Target, the bacterial type III-B CRISPR protein Cmr5 (possibly one domain of it): MTREQRRAKSTFERVSQHQGKEKTWRDQYGGMAHKIPVLVRQAGLAQTLAFVESRGKDPHRMLLADLAKTVELSKDALLKQSREAPLGEYLRLTREVLAVAQWYKRFAQSVLDVEAGAEE
Binder, the starting nanobody: QVQLQESGGGLVQPGGSLRLSCAASGSISGDSVMGWYRQAPGKQREPVAISLSEDFEGYAEPVKGRFTISRDNAQNKVYLQMNSLKPEDTAVYYCWLFIPRRNTESWGQGTQVTVSS

Cmr5 is a small helical subunit of an RNA-guided CRISPR effector complex. The site lies mostly on its helices, and its surface is mixed. Phe12, Trp103, Phe107 and Val111 offer greasy and aromatic surface, Lys9, Lys105 and Arg106 bring positive charge, and Glu4 and Asp113 bring negative charge.

The starting nanobody covers this site with all three CDRs and part of its framework. In CDR1, Val33 sits against the target's Trp103. In CDR2, Ile50 meets Phe12, Leu52 lies over Gln5 and Lys9, Phe56 reaches Met1, and the backbone of Glu57 hydrogen-bonds to Lys9. In CDR3, Trp96, Phe98, Pro100, Asn103 and Glu105 gather around Trp103 and Arg106. From the framework, Tyr37, Gln44, Arg45, Pro47 and Trp107 add contacts, including a salt bridge from Arg45 to the target's Asp113.

Numbering is sequential along each chain. Structures and rankings here are all computed; nobody has measured binding. Each trial is compared with the baseline, the best design so far.

## Trial 1: E105G

The swap is at the binder's Glu105, late in CDR3. Glu105 forms a salt bridge with the target's Arg106 and a hydrogen bond to its Gln109.

The variant ranks worse, so Glu105 stays. Gly105 has no lasting contact with the target. Glycine has no side chain, so everything Glu105 offers here disappears at once, which probably accounts for the drop.

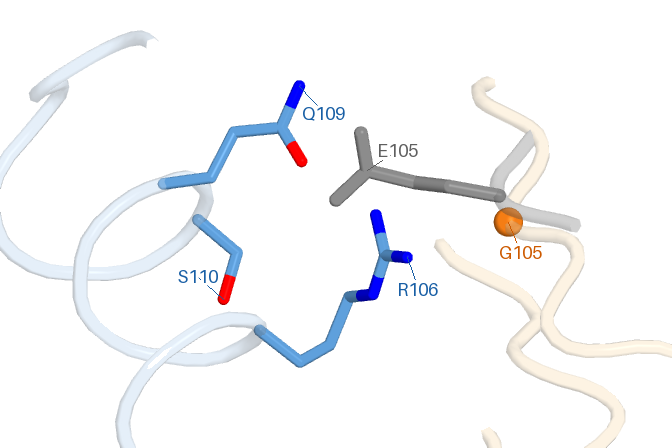
Close-up of E105G, with the old side chain in gray, the new one in orange and the target's Arg106, Gln109 and Ser110 in blue. Only one of the repeated predictions is pictured each time, with dashes for its possible hydrogen bonds; a bond that most other predictions lack is treated as absent in the text.

## Trial 2: I50V and E105Q

Two swaps come together. In CDR2, the binder's Ile50 rests on the target's Phe12; in CDR3, Glu105 holds the same salt bridge and hydrogen bond as before.

The pair scores level with the baseline, and neither swap is kept. Val50 still rests on Phe12. Gln105 merely grazes Arg106, Gln109 and Ser110, while the binder's Leu52 and Phe56 pick up extra contacts with Ala8, Gln5 and Lys9. Those gains may offset the lost charge pairing, but the trial cannot separate the two swaps.

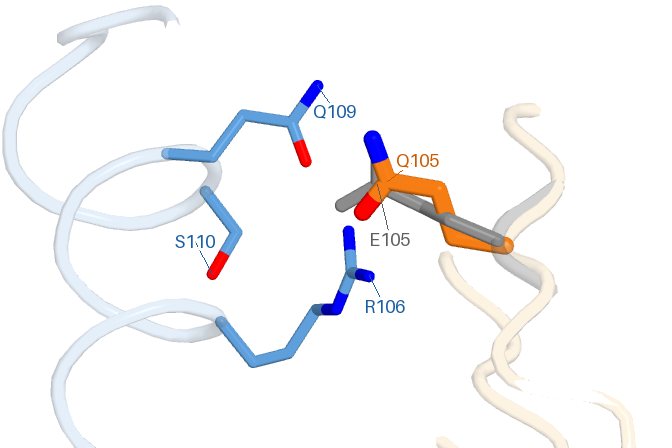
Close-up of E105Q, with the target's Arg106, Gln109 and Ser110.

## Trial 3: P100E

Pro100, in the binder's CDR3, lies against the target's Trp103. The swap puts a negatively charged side chain there.

It ranks worse, and Pro100 remains. Glu100 ends up close to the target's Glu4, which carries the same charge. Repulsion between the two is a likely reason for the loss.

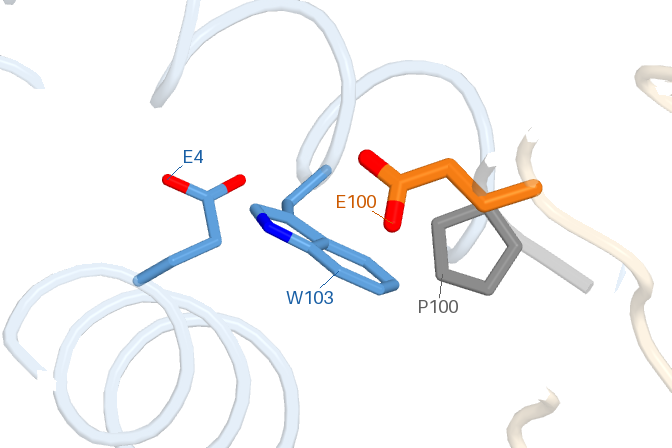
Close-up of P100E, with the target's Glu4 and Trp103.

## Trial 4: I50M

This swap returns to the binder's Ile50 in CDR2, which sits on the target's Phe12. Methionine is also hydrophobic, but longer and more flexible.

The variant scores far below the baseline and is dropped. The prediction does not settle on a trustworthy placement, so there are no contacts to interpret. Methionine's different shape may suit this spot poorly, though that is only a guess.

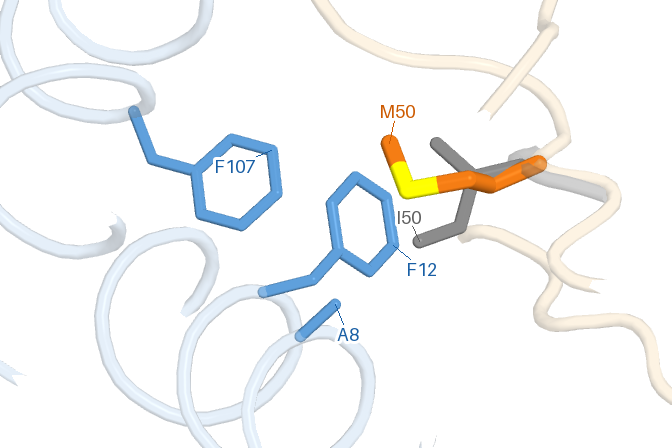
Close-up of I50M, with the target's Ala8, Phe12 and Phe107.

## Trial 5: Y59F

Tyr59, at the end of the binder's CDR2, makes only glancing contact with the target's Phe12. The swap removes its hydroxyl and keeps the aromatic ring.

It ranks better, so Phe59 joins the baseline. The new side chain is still peripheral, brushing Phe12 and Glu13, and elsewhere the binder's Gln44 loses its hydrogen bond to the target's Arg26. These contacts do not explain the gain.

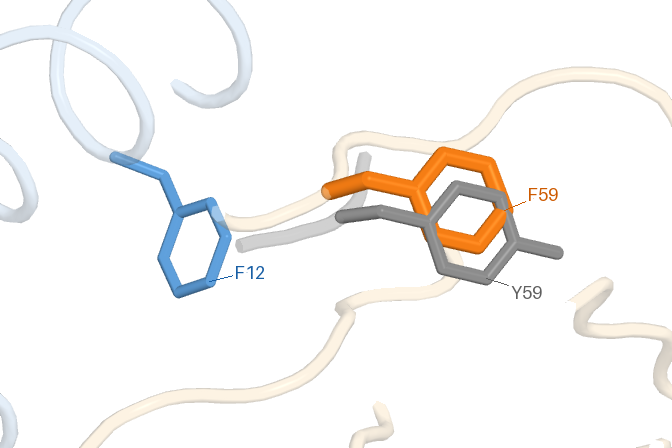
Close-up of Y59F, with the target's Phe12.

## Trial 6: L52T and N103S

Again two swaps arrive together. In CDR2, the binder's Leu52 covers the target's Gln5, Ala8 and Lys9, and its backbone hydrogen-bonds to Gln5. In CDR3, Asn103 hydrogen-bonds to Arg106.

The pair scores far below the baseline, and both residues revert. Thr52 keeps the backbone hydrogen bond but touches only Gln5, Ser103 just skims Arg106, and the binder's Glu105 loses its hydrogen bond to Gln109. Both new side chains are smaller and reach less of the target, a plausible cause, though the share owed to each is unknown.

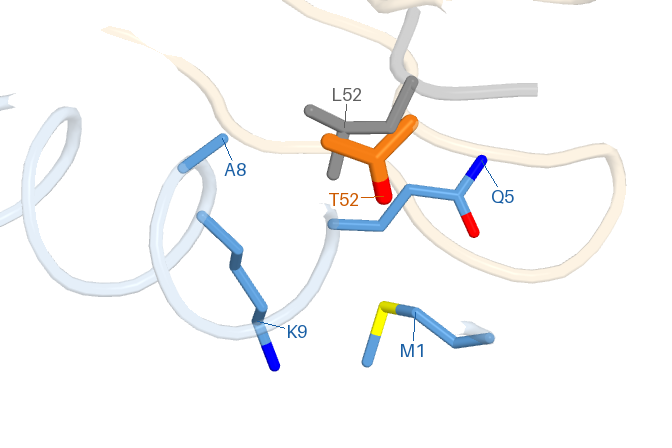
Close-up of L52T, with the target's Met1, Gln5, Ala8 and Lys9.

## Trial 7: P100R

The binder's Pro100, still against the target's Trp103, is swapped again, this time for a long, positively charged side chain.

The variant ranks better, and Arg100 enters the baseline. It keeps the contact with Trp103 and adds a salt bridge with Glu4. The binder's Phe56 also gains contact with Arg6, while Leu52 loses its backbone hydrogen bond to Gln5. Opposite charges attract, so the pairing with Glu4 is the likeliest source of the gain.

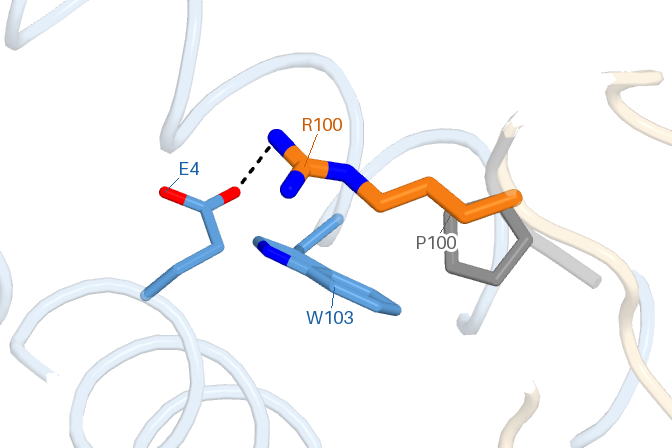
Close-up of P100R, with the target's Glu4 and Trp103.

## Trial 8: F98R

Phe98, in the binder's CDR3, lies against the target's Trp103 and Arg106. The swap exchanges its aromatic ring for a positive charge.

It scores far below the baseline, and Phe98 is retained. No reliable placement emerges, so the new contacts cannot be read. One reasonable inference is that a positive side chain is unwelcome beside the target's own Arg106.

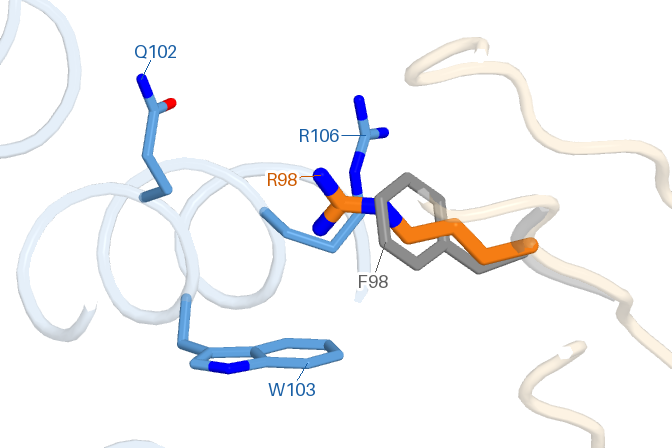
Close-up of F98R, the variant laid onto the earlier design's pose, with the target's Gln102, Trp103 and Arg106.

## Trial 9: R100H

The binder's Arg100 now pairs with the target's Glu4 and lies along Trp103. Histidine is shorter, and mostly uncharged at neutral pH.

The swap ranks worse, leaving Arg100 in place. His100 still touches both target residues and hydrogen-bonds to Glu4, but the salt bridge is gone. Phe56, over in CDR2, also loses its contacts with Gln5, Arg6 and Lys9. The weaker charge probably matters, since the other contacts at position 100 largely survive.

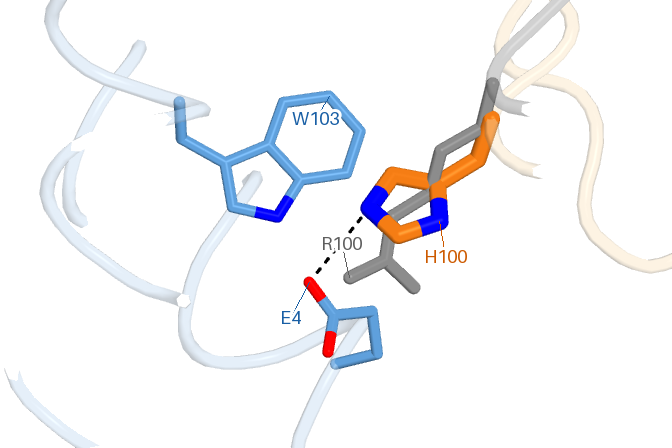
Close-up of R100H, with the target's Glu4 and Trp103.

## Trial 10: G58A and N103D

One swap falls in each of two loops. In CDR2, the binder's Gly58 only skirts the target's Lys9, Phe12 and Glu13. In CDR3, Asn103 hydrogen-bonds to Arg106.

Together they rank better, and both are carried forward. Ala58 now sits firmly on Lys9 and Phe12. Asp103 forms salt bridges with Lys105 and Arg106, and its backbone hydrogen-bonds to Arg106. Two framework contacts go: Gln44 with the backbone of Gln19, and Pro47 with Ser16. A negative charge facing two positive ones is an attractive explanation, but the small methyl group at 58 may contribute too.

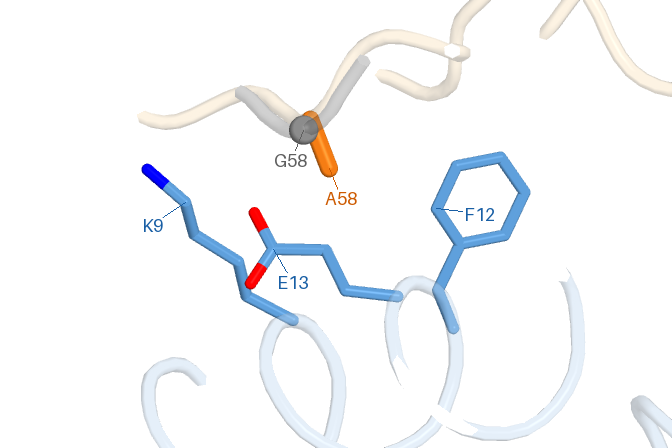
Close-up of G58A, with the target's Lys9, Phe12 and Glu13.

## Trial 11: F59Y

This swap restores the binder's original tyrosine at position 59, where Phe59 only grazes the target's Phe12.

The result is level with the baseline, and Phe59 stays. Tyr59 grazes Phe12 in just the same way. With so little contact either way, the hydroxyl seems to matter little in this context, and the earlier gain at this position looks less secure.

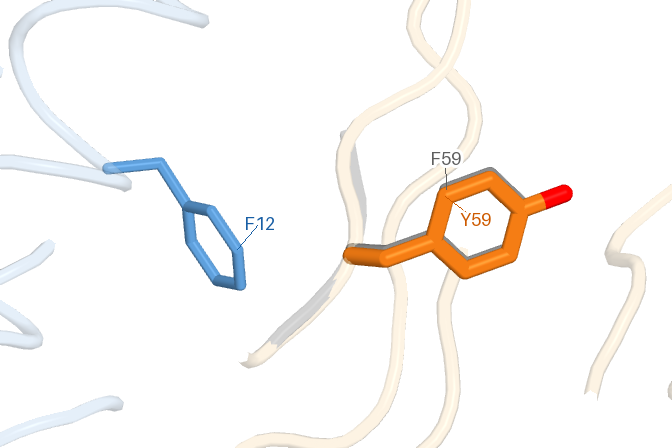
Close-up of F59Y, with the target's Phe12.

## Trial 12: F56Y and F98Y

Two phenylalanines each gain a hydroxyl. In CDR2, the binder's Phe56 spreads over the target's Met1, Gln5, Arg6 and Lys9; in CDR3, Phe98 lies against Trp103 and Arg106.

The pair ranks better, and both tyrosines join the baseline. Each touches the same target residues as its predecessor. Nearby, the backbone of Leu52 regains its hydrogen bond to Gln5, and Arg100 gains one to the backbone of Ala99 while keeping its salt bridge with Glu4. Tyrosine keeps the ring and adds polarity, which may suit this mixed surface, but neither swap can be credited alone.

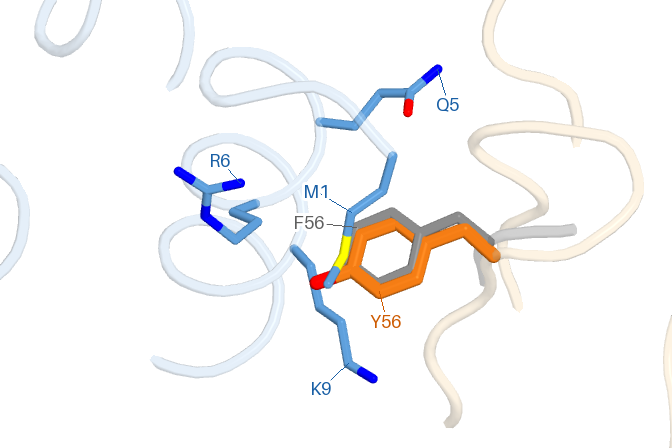
Close-up of F56Y, with the target's Met1, Gln5, Arg6 and Lys9.

## Trial 13: L52N

The binder's Leu52 covers the target's Gln5 and Lys9 and hydrogen-bonds to Gln5 through its backbone. Asparagine is similar in size but polar.

This swap scores far below the baseline, so Leu52 holds its place. Asn52 barely reaches Gln5, and the backbone hydrogen bond is lost. Contacts slip elsewhere too, between Pro47 and Gln19 and between Tyr56 and Arg6. The likely problem is the loss of a hydrophobic side chain.

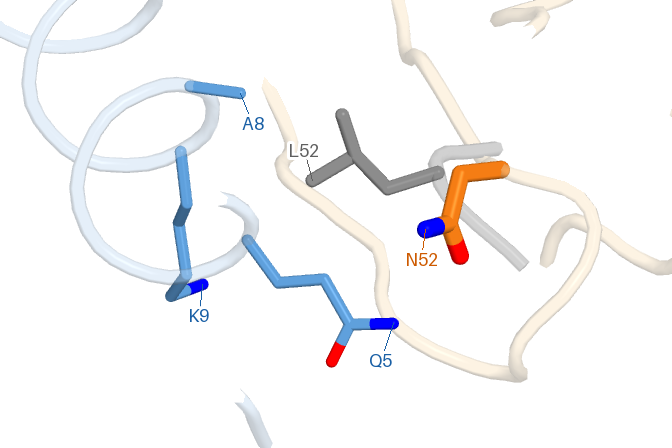
Close-up of L52N, with the target's Gln5, Ala8 and Lys9.

## Trial 14: L52F

The same binder residue, with the same contacts to Gln5 and Lys9, is now swapped for a larger, aromatic one.

The variant scores about the same as the baseline, and Leu52 is kept. Phe52 shifts its contacts to the target's Ala8, Lys9 and Phe12. It gives up the backbone hydrogen bond to Gln5, and Ile50 loses touch with Phe107. New hydrophobic contact may make up for these losses.

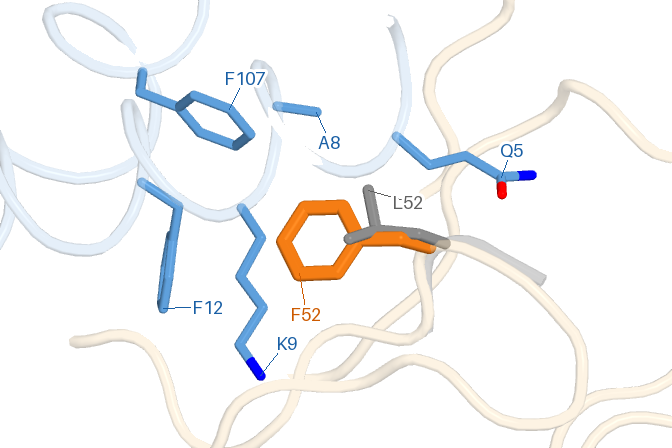
Close-up of L52F, with the target's Gln5, Ala8, Lys9, Phe12 and Phe107.

## Trial 15: V33F and L52A

In CDR1, the binder's Val33 sits against the target's Trp103, and this swap enlarges it. In CDR2, Leu52, over Gln5 and Lys9, is cut down to alanine.

The pair scores far below the baseline, and neither swap survives. Phe33 actually touches more of the target, adding Gln5 and Ala8 to Trp103, whereas Ala52 keeps only Gln5. Lost bulk at 52 is a plausible cause, but a poorly fitting Phe33 cannot be excluded.

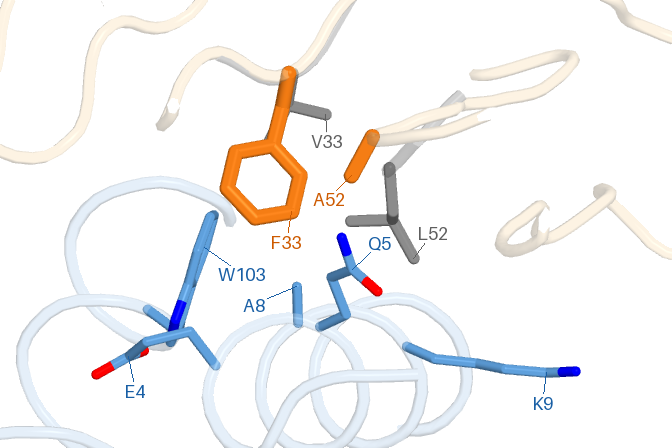
Close-up of V33F and L52A, with the target's Glu4, Gln5, Ala8, Lys9 and Trp103.

## Trial 16: W96L

Trp96, in the binder's CDR3, spans the target's Arg106, Phe107 and Ser110. Leucine is hydrophobic too, but smaller and not aromatic.

It ranks worse, and Trp96 remains. Leu96 makes no lasting contact, and Leu52 and Tyr56 lose some of theirs with Gln5 and Arg6. The smaller side chain probably cannot cover the surface that tryptophan does.

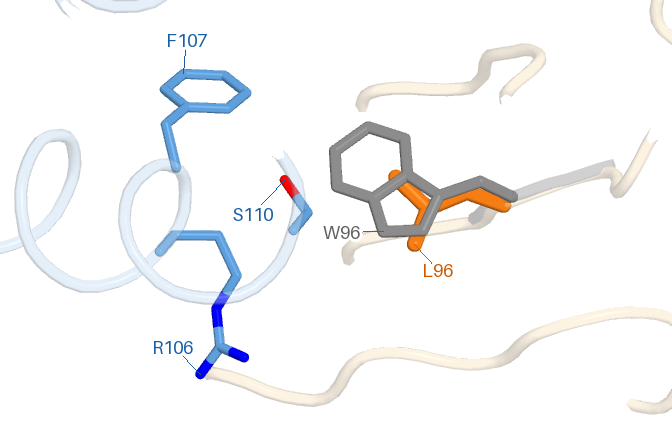
Close-up of W96L, with the target's Arg106, Phe107 and Ser110.

## Trial 17: I50V and D103E

In CDR2, the binder's Ile50 touches the target's Phe12 and Phe107. In CDR3, Asp103 forms salt bridges with Lys105 and Arg106, plus a backbone hydrogen bond to Arg106.

This pair ranks worse, and both residues revert. Val50 keeps Phe12 but loses Phe107. Glu103 only brushes Gln102 and Arg106, with no salt bridge. The longer acid has the same charge, so its length may be what hurts, though the change at 50 could share the blame.

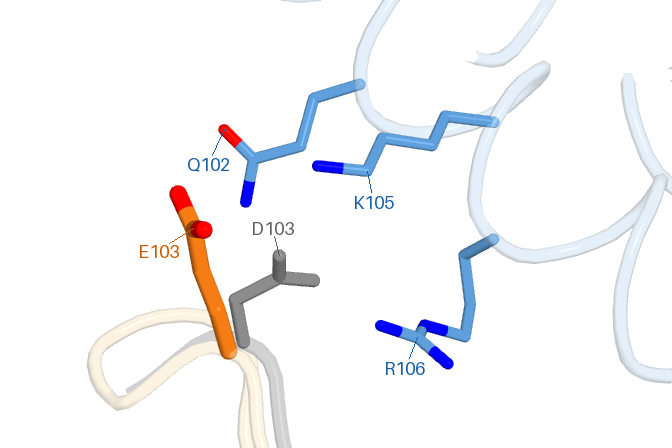
Close-up of D103E, with the target's Gln102, Lys105 and Arg106.

## The final design

The best design is the baseline left after trial 12. It carries F56Y, G58A, Y59F, F98Y, P100R and N103D, and it ranks far better than the start, with a confidently predicted interface.

Final nanobody: QVQLQESGGGLVQPGGSLRLSCAASGSISGDSVMGWYRQAPGKQREPVAISLSEDYEAFAEPVKGRFTISRDNAQNKVYLQMNSLKPEDTAVYYCWLYIRRRDTESWGQGTQVTVSS

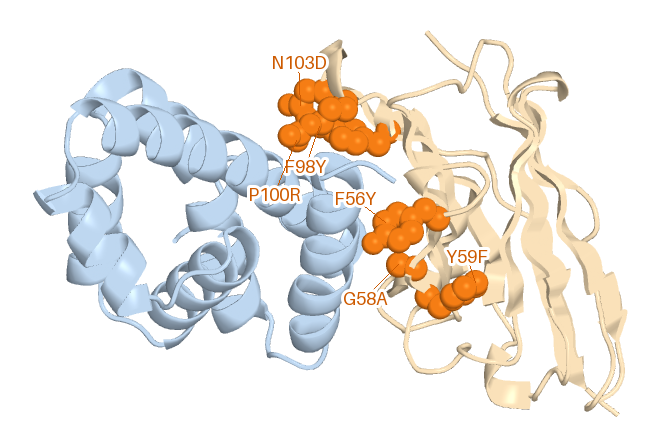
The whole final complex, with the target in pale blue, the binder in pale orange and the side chains that differ from the start as orange spheres.

## What this target wants from a binder

The predictions favor a hydrophobic core edged with well-placed charge. Position 52 needs a sizeable hydrophobic side chain over Gln5 and Lys9: leucine and phenylalanine score alike, asparagine fails badly, and threonine and alanine fail in company with other swaps. Position 50 favors isoleucine. Valine may be tolerated, but methionine is best avoided.

In CDR3, tryptophan at 96 outranks leucine against Arg106, Phe107 and Ser110. Position 98 favors an aromatic ring against Trp103 and Arg106, with arginine strongly disfavored; tyrosine there, like tyrosine at 56, is supported only as part of a pair.

Charge should answer charge. Position 100 favors arginine facing Glu4, over histidine, proline and especially like-charged glutamate. Position 103 appears to favor aspartate facing Lys105 and Arg106, although every trial there includes a second swap. At 105, a side chain that can reach Arg106 and Gln109 is preferable to glycine, and glutamate is the safe choice.

Position 59 is peripheral and accepts phenylalanine or tyrosine, while alanine at 58 is promising but untested alone. The framework contacts from Tyr37, Gln44, Arg45, Pro47 and Trp107 are never varied, so their importance remains open.